Designing a nanobody against a Gemmatimonadaceae sulfurtransferase

The target is a sulfurtransferase from Gemmatimonadaceae, or possibly one domain of it.

Target sequence: MPLDHRSAADVAALLATATPPVVIDVREQWEYDIAHLEGSVLIPLSTLPTRVDALDPTRTYALLCHHGMRSEMAGNWMAQHGFAQLINIDGGIDAWSVEVDPSLARY

The site combines a small, largely nonpolar helical surface with neighbouring loops that carry charged side chains. The binder is a 117-residue nanobody.

Starting sequence: QLQLVESGGGLVQAGGSMRLSCAASGFSFNGPMGWHRQAPGKQRELVAKIYAVYTYYDDSVKGRFTISRDNTKNTVYLQMNSLKVEDTAVYYCAAQRTVELKIVPYWGQGTQVTVSS

Folding the sequences together gives this model.
Amino acid sequence: MPLDHRSAADVAALLATATPPVVIDVREQWEYDIAHLEGSVLIPLSTLPTRVDALDPTRTYALLCHHGMRSEMAGNWMAQHGFAQLINIDGGIDAWSVEVDPSLARY
Amino acid sequence: QLQLVESGGGLVQAGGSMRLSCAASGFSFNGPMGWHRQAPGKQRELVAKIYAVYTYYDDSVKGRFTISRDNTKNTVYLQMNSLKVEDTAVYYCAAQRTVELKIVPYWGQGTQVTVSS
Repeated sequence: MPLDHRSAADVAALLATATPPVVIDVREQWEYDIAHLEGSVLIPLSTLPTRVDALDPTRTYALLCHHGMRSEMAGNWMAQHGFAQLINIDGGIDAWSVEVDPSLARY
Repeated sequence: QLQLVESGGGLVQAGGSMRLSCAASGFSFNGPMGWHRQAPGKQRELVAKIYAVYTYYDDSVKGRFTISRDNTKNTVYLQMNSLKVEDTAVYYCAAQRTVELKIVPYWGQGTQVTVSS
């Protein structure tokens, strides 16, 4: 299944629904420490192949990185490994800080 | 450590109004928050949810209940109007968290709302 691309605002609206996606943050720990979305799960991109078995493939995941490239890579990889409901957050957490939550630190 | 304290529940006649409050303490939490309710013998169900400017309402309460958030007070509110006997339940404030790769609500203690006919 193709990776679904959505704006930060669109995904934020999904987080307010009854069946929100699980947000997977594929950035590095030091980036997460600067700023992160509450409730997101940090899985740095390089560790994804060793962590993927812990993820329920029937769930919807929204993938987050700084600007959207690493998360797109993660999403394409996960789509090849049994995940059918995947969203890439266009513009990453940087776009999120502009579109949704201006309190997030930018870097 | 995040703590959620509900207040505002009690007894009200059908058709009446009531406002619930949920104060978060310990630190600021700006992720998704919501209200759930559990009637006797029933499963806990989501009533309303808020994140940033986005809100969700269960169909049974649309047009009657309004969720709002005051970030300066770290407080979420549920304004309940046109109350029905069917709204009788324990109402729980919840912060949406992720634990072990699962979305797991962090719950307050609950506040009883009883709507008499």

Numbering is sequential along each chain and follows no antibody scheme. Of the three binding loops, CDR2 initially covers the target helix around Ala12, Leu15 and Ala16, CDR1 meets target Glu38 and Asp101, and CDR3 lies against target Pro20, Val22 and Val41. Every structure and binding effect described here is a computational prediction, not a measurement. Each variant mutates the current lead, the best binder so far.

1. Problem: A variant with glycine 31 to threonine, tyrosine 56 to asparagine and lysine 102 to glutamate binds about as well as the starting design. True or false? Solution: False; it is predicted to bind better and becomes the current lead. In CDR3, Glu102 forms a salt bridge with target Arg59, which lysine would tend to repel. Binder position 56 shifts from target Ala18 to Thr17, while position 31 still grazes target Glu38. The new charge pair plausibly helps, but no mutation is tested alone.

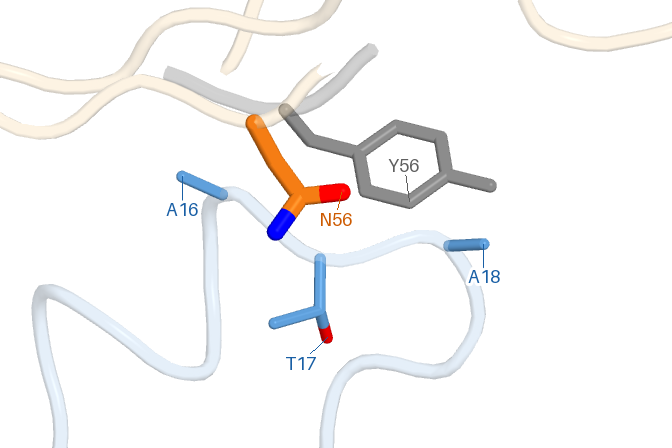
Tyrosine 56 (gray) to asparagine (orange), with target Ala16, Thr17 and Ala18 (blue). The close-ups each come from a single predicted structure, whose polar contacts are dashed; the text follows the consensus of the predictions, so the two can differ.

2. Problem: Would lysine 49 to glutamine, alanine 52 to tyrosine and isoleucine 103 to lysine improve the current lead? Solution: No, a large setback is predicted. No reliable pose emerges. Losing lysine's hydrogen bonds to the target backbone at Leu15 and Thr17 may hurt, as may placing a charge against nonpolar target Pro20 and Val22.

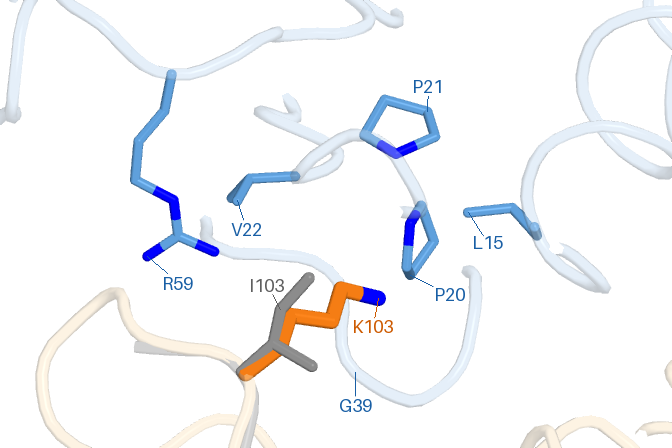
Isoleucine 103 to lysine, with target Pro20, Pro21 and Val22.

3. Problem: Would you expect tyrosine 51 to isoleucine and leucine 101 to isoleucine to loosen the binder's hold? Solution: Yes, the predicted hold loosens greatly. The variant cannot be placed with confidence. The lead's Tyr51 rests against target Ala12, Leu15, Ala16 and Trp96, a surface that isoleucine may fill poorly.

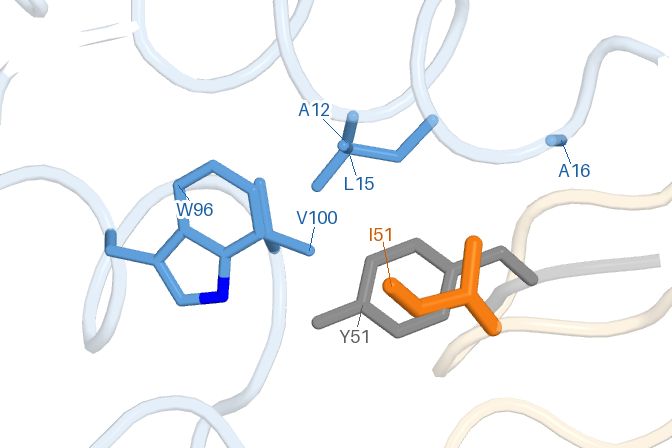
Tyrosine 51 to isoleucine, with target Ala12, Leu15 and Trp96.

4. Problem: You might order a variant with asparagine 30 to lysine and leucine 101 to alanine. Does it bind better or worse? Solution: Better, by prediction, and it becomes the current lead. In CDR1, Lys30 turns a hydrogen bond with target Asp101 into a salt bridge and keeps another to target Ser103. Binder Ala101 gives up leucine's packing against target Val41, Ala54 and Leu55, which therefore seems dispensable.

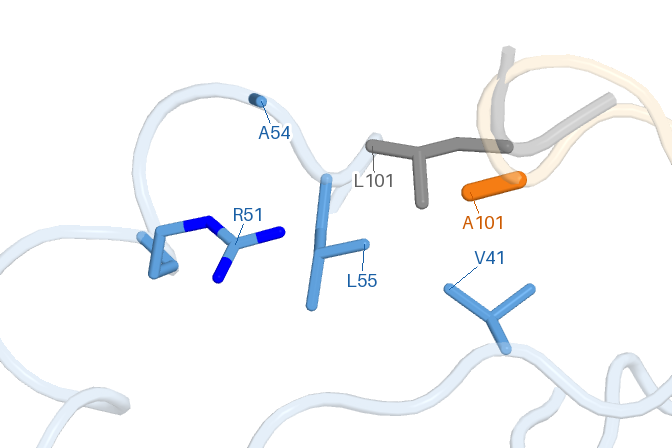
Leucine 101 to alanine, with target Val41, Ala54 and Leu55.

5. Problem: With serine 28 to glutamine, tyrosine 54 to methionine and glutamate 102 to leucine, does the binder hold on any differently? Solution: Yes, its modelled hold is far weaker. The pose is uncertain, but leucine cannot form the salt bridge to target Arg59, and methionine may not replace the ring lying along target Ala9, Ala12 and Ala13.

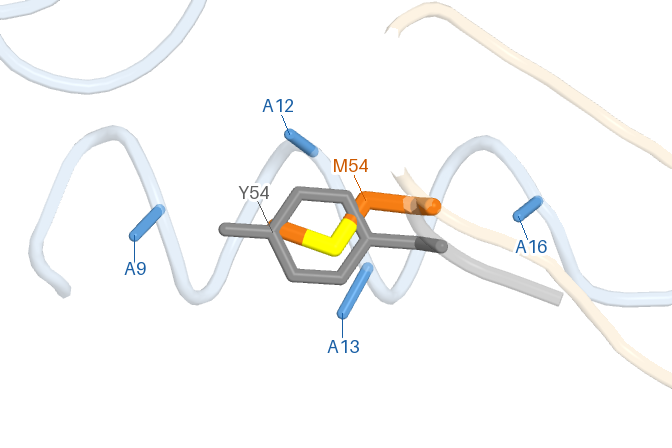
Tyrosine 54 to methionine, with target Ala9, Ala12 and Ala13.

6. Problem: Quick check on alanine 52 to leucine and valine 53 to arginine: gain, loss or wash? Solution: A predicted gain, making this the current lead. Both CDR2 positions previously had little or no contact. Now Leu52 rests against target Asp101, and Arg53 hydrogen-bonds to the target backbone at Glu99 and Val100. Longer side chains apparently bring this patch within reach.

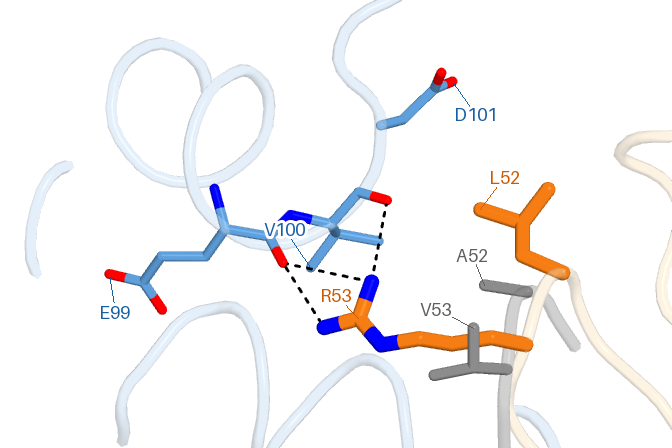
Alanine 52 to leucine and valine 53 to arginine, with target Glu99, Val100 and Asp101.

7. Problem: Threonine 98 to isoleucine with isoleucine 103 to leucine leaves binding about equal. True or false? Solution: True, as computed, so the lead stays. Binder Ile98 trades a hydrogen bond to the target's Gly39 backbone for packing against target Val22, while position 103 moves from that valine to target Pro20. These exchanges may balance.

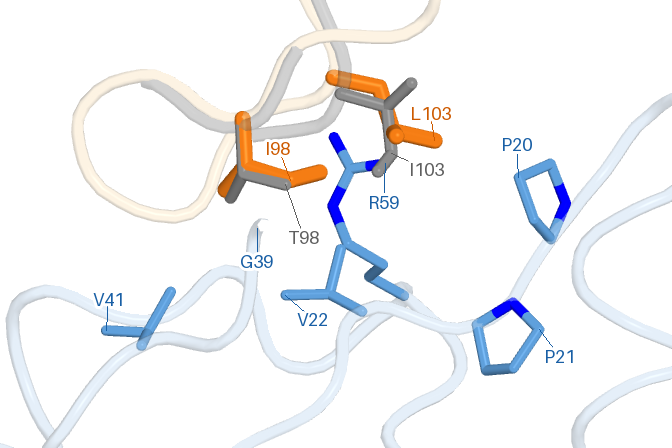
Threonine 98 to isoleucine and isoleucine 103 to leucine, with target Pro20, Val22 and Gly39.

8. Problem: Would tyrosine 51 to methionine, leucine 52 to tyrosine and glutamate 102 to tryptophan improve the current lead? Solution: No, the prediction is a major setback. Binder position 51 loses target Trp96, and Trp102 touches target Arg59 without pairing charges. These losses probably outweigh a new hydrogen bond from Tyr52 to target Asp101.

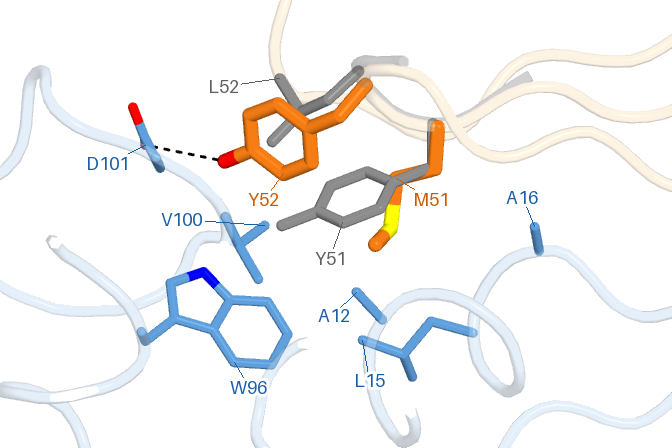
Tyrosine 51 to methionine and leucine 52 to tyrosine, with target Leu15, Trp96 and Asp101.

9. Problem: Should tyrosine 51 to glycine and asparagine 56 to aspartate loosen the hold? Solution: Yes, the computed hold loosens sharply. No dependable pose is found. Glycine presumably leaves a gap where the ring sat, and aspartate brings a charge toward target Ala16 and Thr17, which offer no positive partner.

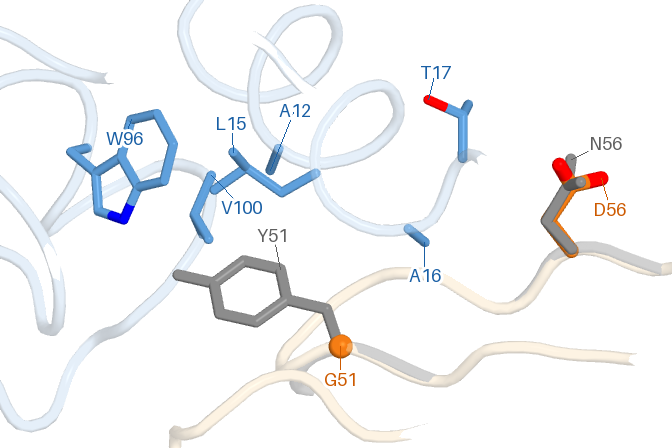
Tyrosine 51 to glycine and asparagine 56 to aspartate, overlaid on the lead's pose, with target Ala16, Thr17 and Trp96.

10. Problem: You are considering lysine 49 to histidine with glutamate 102 to tryptophan. Is binding better or worse? Solution: Predicted binding is far worse. Binder His49 bonds to the target backbone at Ala16 and Thr17 instead of Leu15 and Thr17. Tryptophan again removes the salt bridge to target Arg59, a likely cost, though histidine may contribute.

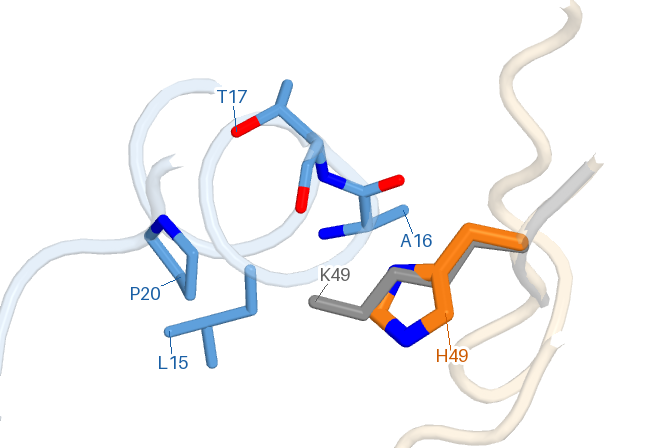
Lysine 49 to histidine, with target Leu15, Ala16 and Thr17.

11. Problem: Do threonine 31 to lysine, leucine 52 to phenylalanine and threonine 55 to isoleucine change the hold? Solution: Not really; it is predicted to match the lead, which stays. Binder Lys31 gains a salt bridge to target Glu38, Phe52 adds contact with target Val100, and position 55 still only brushes target Ala16. The contacts do not explain why these additions bring no benefit.

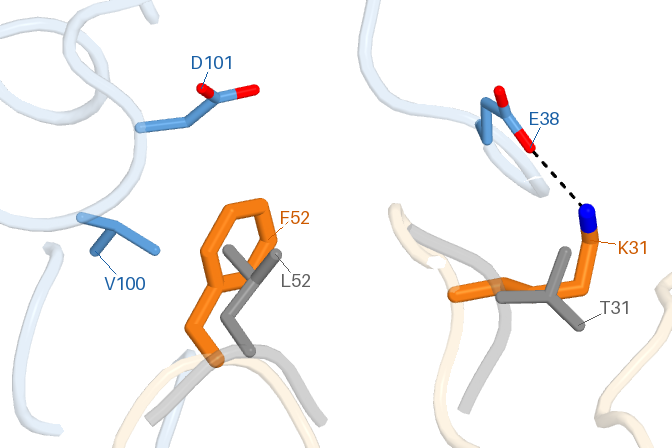
Leucine 52 to phenylalanine and threonine 31 to lysine, with target Glu38, Val100 and Asp101.

12. Problem: Tyrosine 51 to phenylalanine with threonine 98 to proline: gain, loss or wash? Solution: A predicted loss. Binder Phe51 keeps the ring's packing, while Pro98 loses the hydrogen bond to target Gly39. Variant 7 tolerates losing that bond, so proline's backbone constraint may be the trouble.

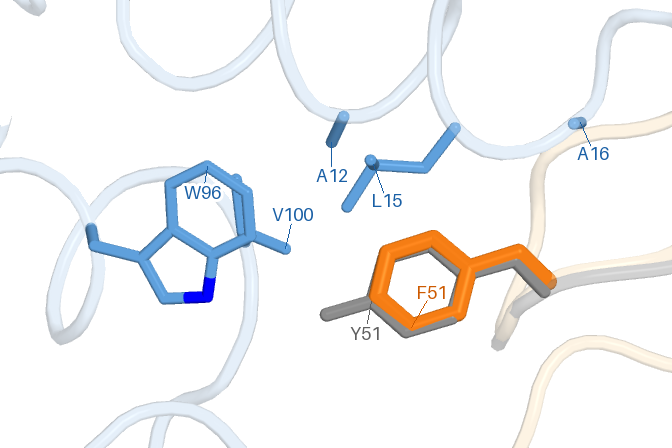
Tyrosine 51 to phenylalanine, with target Ala12, Leu15 and Trp96.

13. Problem: Tyrosine 51 to phenylalanine with isoleucine 103 to alanine binds about as well as the current lead. True or false? Solution: True, by prediction, and the lead is unchanged. The ring still meets target Leu15 and Trp96, while binder Ala103 only skims target Val22. Neither the tyrosine hydroxyl nor isoleucine's bulk appears essential.

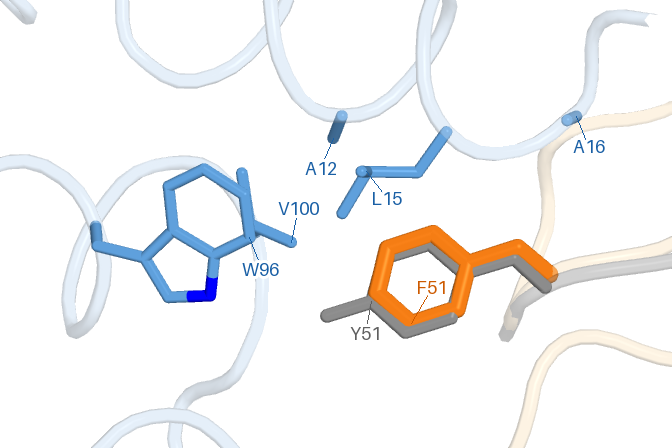
Tyrosine 51 to phenylalanine, with target Leu15, Ala16 and Trp96.

14. Problem: Would tyrosine 54 to valine and asparagine 56 to glutamate improve the current lead? Solution: No, a setback is predicted. Binder Val54 keeps target Ala13 but loses Ala12, and Glu56 keeps target Ala16 but loses Thr17. Thinner coverage of the helix and its end may be responsible.

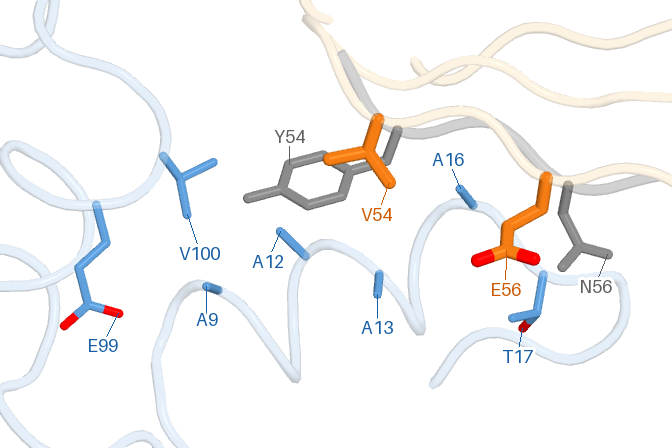
Tyrosine 54 to valine and asparagine 56 to glutamate, with target Ala12, Ala13, Ala16 and Thr17.

15. Problem: Would you expect tyrosine 51 to leucine and arginine 53 to asparagine to loosen the hold? Solution: Yes, the modelled hold loosens. Binder Leu51 retains target Leu15 but loses Ala12 and Trp96. The binder's Asn53 seems too short to reach the backbone that arginine engages.

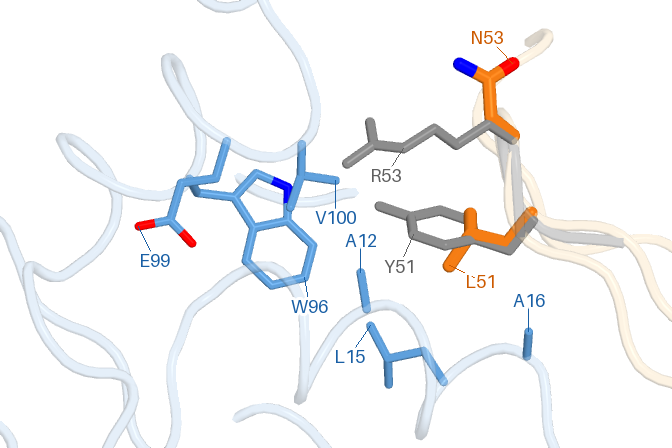
Tyrosine 51 to leucine and arginine 53 to asparagine, with target Leu15, Trp96, Glu99 and Val100.

16. Problem: You could order lysine 30 to arginine, tyrosine 54 to isoleucine and glutamine 96 to valine. Does that variant bind better or worse? Solution: Far worse, as computed. Binder Arg30 and Ile54 keep their predecessors' partners, but Val96 loses target Pro20 and Arg53 loses its bond to target Glu99. These modest changes do not fully explain the drop.

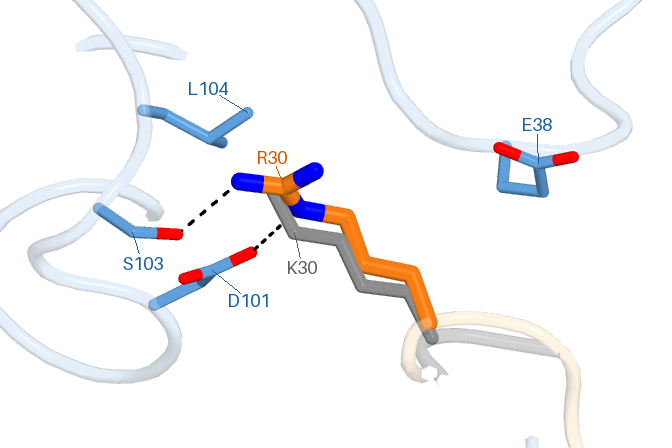
Lysine 30 to arginine, with target Glu38, Asp101 and Ser103.

17. Problem: With tyrosine 51 to phenylalanine and threonine 98 to isoleucine, does the binder hold on differently? Solution: Not really; the predicted hold is similar, and the lead stays. The ring's packing persists, and binder Ile98 lies against target Val22 and Gly39. Only position 98 differs from variant 12, which points to proline as the liability there.

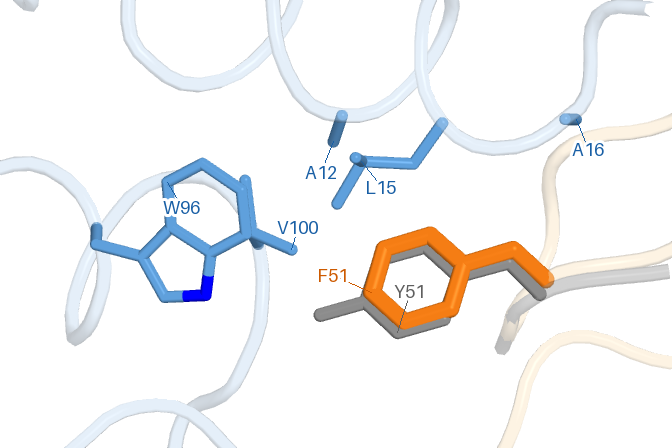
Tyrosine 51 to phenylalanine, with target Ala12, Ala16 and Trp96.

18. Problem: Tyrosine 54 to leucine with glutamine 96 to tryptophan: gain, loss or wash? Solution: A computed loss. Binder Leu54 keeps target Ala12 but loses Ala13, and the new tryptophan lacks glutamine's contact with target Pro20. Either change could account for the result.

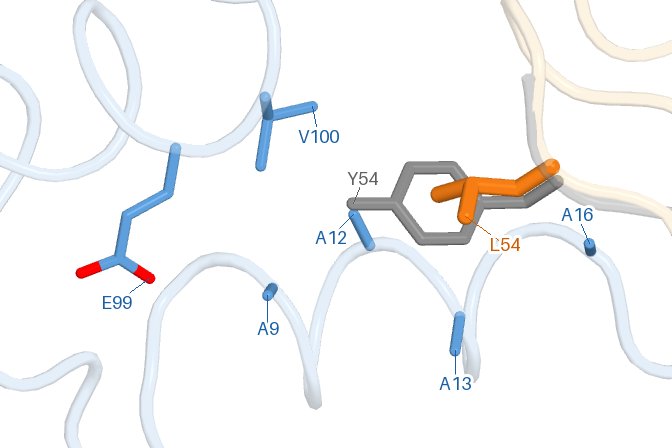
Tyrosine 54 to leucine, with target Ala9, Ala12 and Ala13.

19. Problem: Tyrosine 51 to asparagine, tyrosine 54 to arginine and threonine 55 to glutamate leave binding about equal. True or false? Solution: False; predicted binding is far worse. There is no trustworthy pose to inspect, but polar and charged side chains probably suit the alanine-rich helix less well than two aromatic rings.

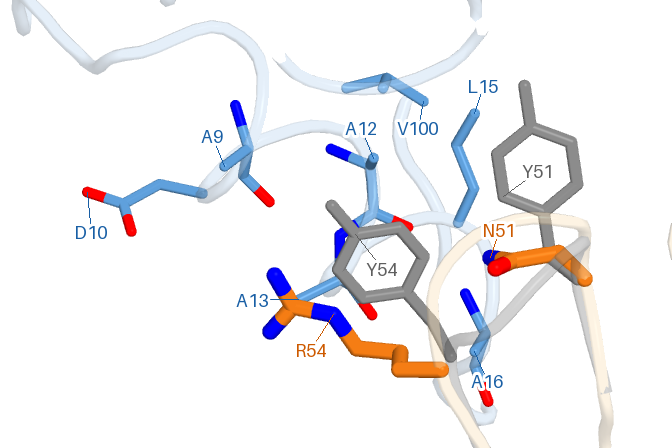
Tyrosine 54 to arginine and tyrosine 51 to asparagine, overlaid on the lead's pose, with target Ala12, Ala13 and Leu15.

The best design is variant 6, which also carries the mutations of variants 1 and 4. It is predicted to bind far better than the starting design, with a confidently modelled interface.

Final sequence: QLQLVESGGGLVQAGGSMRLSCAASGFSFKTPMGWHRQAPGKQRELVAKIYLRYTNYDDSVKGRFTISRDNTKNTVYLQMNSLKVEDTAVYYCAAQRTVEAEIVPYWGQGTQVTVSS

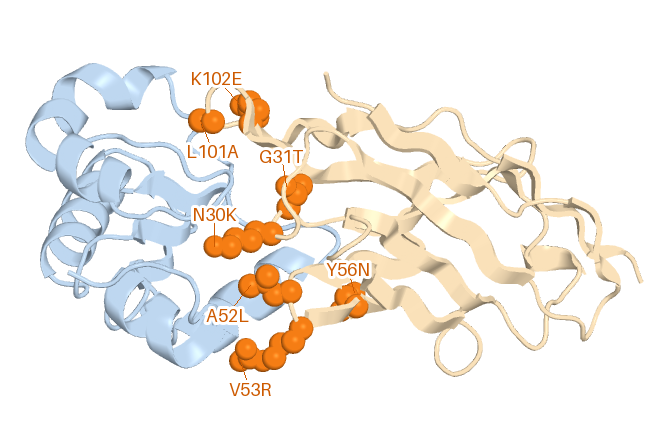
The final complex, with the target pale blue, the binder pale orange and side chains that differ from the start as orange spheres.

Against this target, the predictions favor aromatic rings on the nonpolar helix: tyrosine or phenylalanine at binder position 51, against target Ala12, Leu15 and Trp96, and tyrosine at 54, over target Ala12 and Ala13. Around them, they favor complementary charges, with binder Lys30 facing target Asp101 and binder Glu102 facing target Arg59. Long hydrogen-bond donors, the binder's Lys49 and Arg53, suit the exposed target backbone.

Binder positions 52 (leucine or phenylalanine), 98 (threonine or isoleucine) and 103 (isoleucine, leucine or alanine) allow more freedom, and alanine suffices at 101. The predictions disfavor nonaromatic residues at 51 or 54, hydrophobic replacements for Glu102, acidic residues at 56 and proline at 98. Because the mutations come in groups, most of these preferences remain inferences.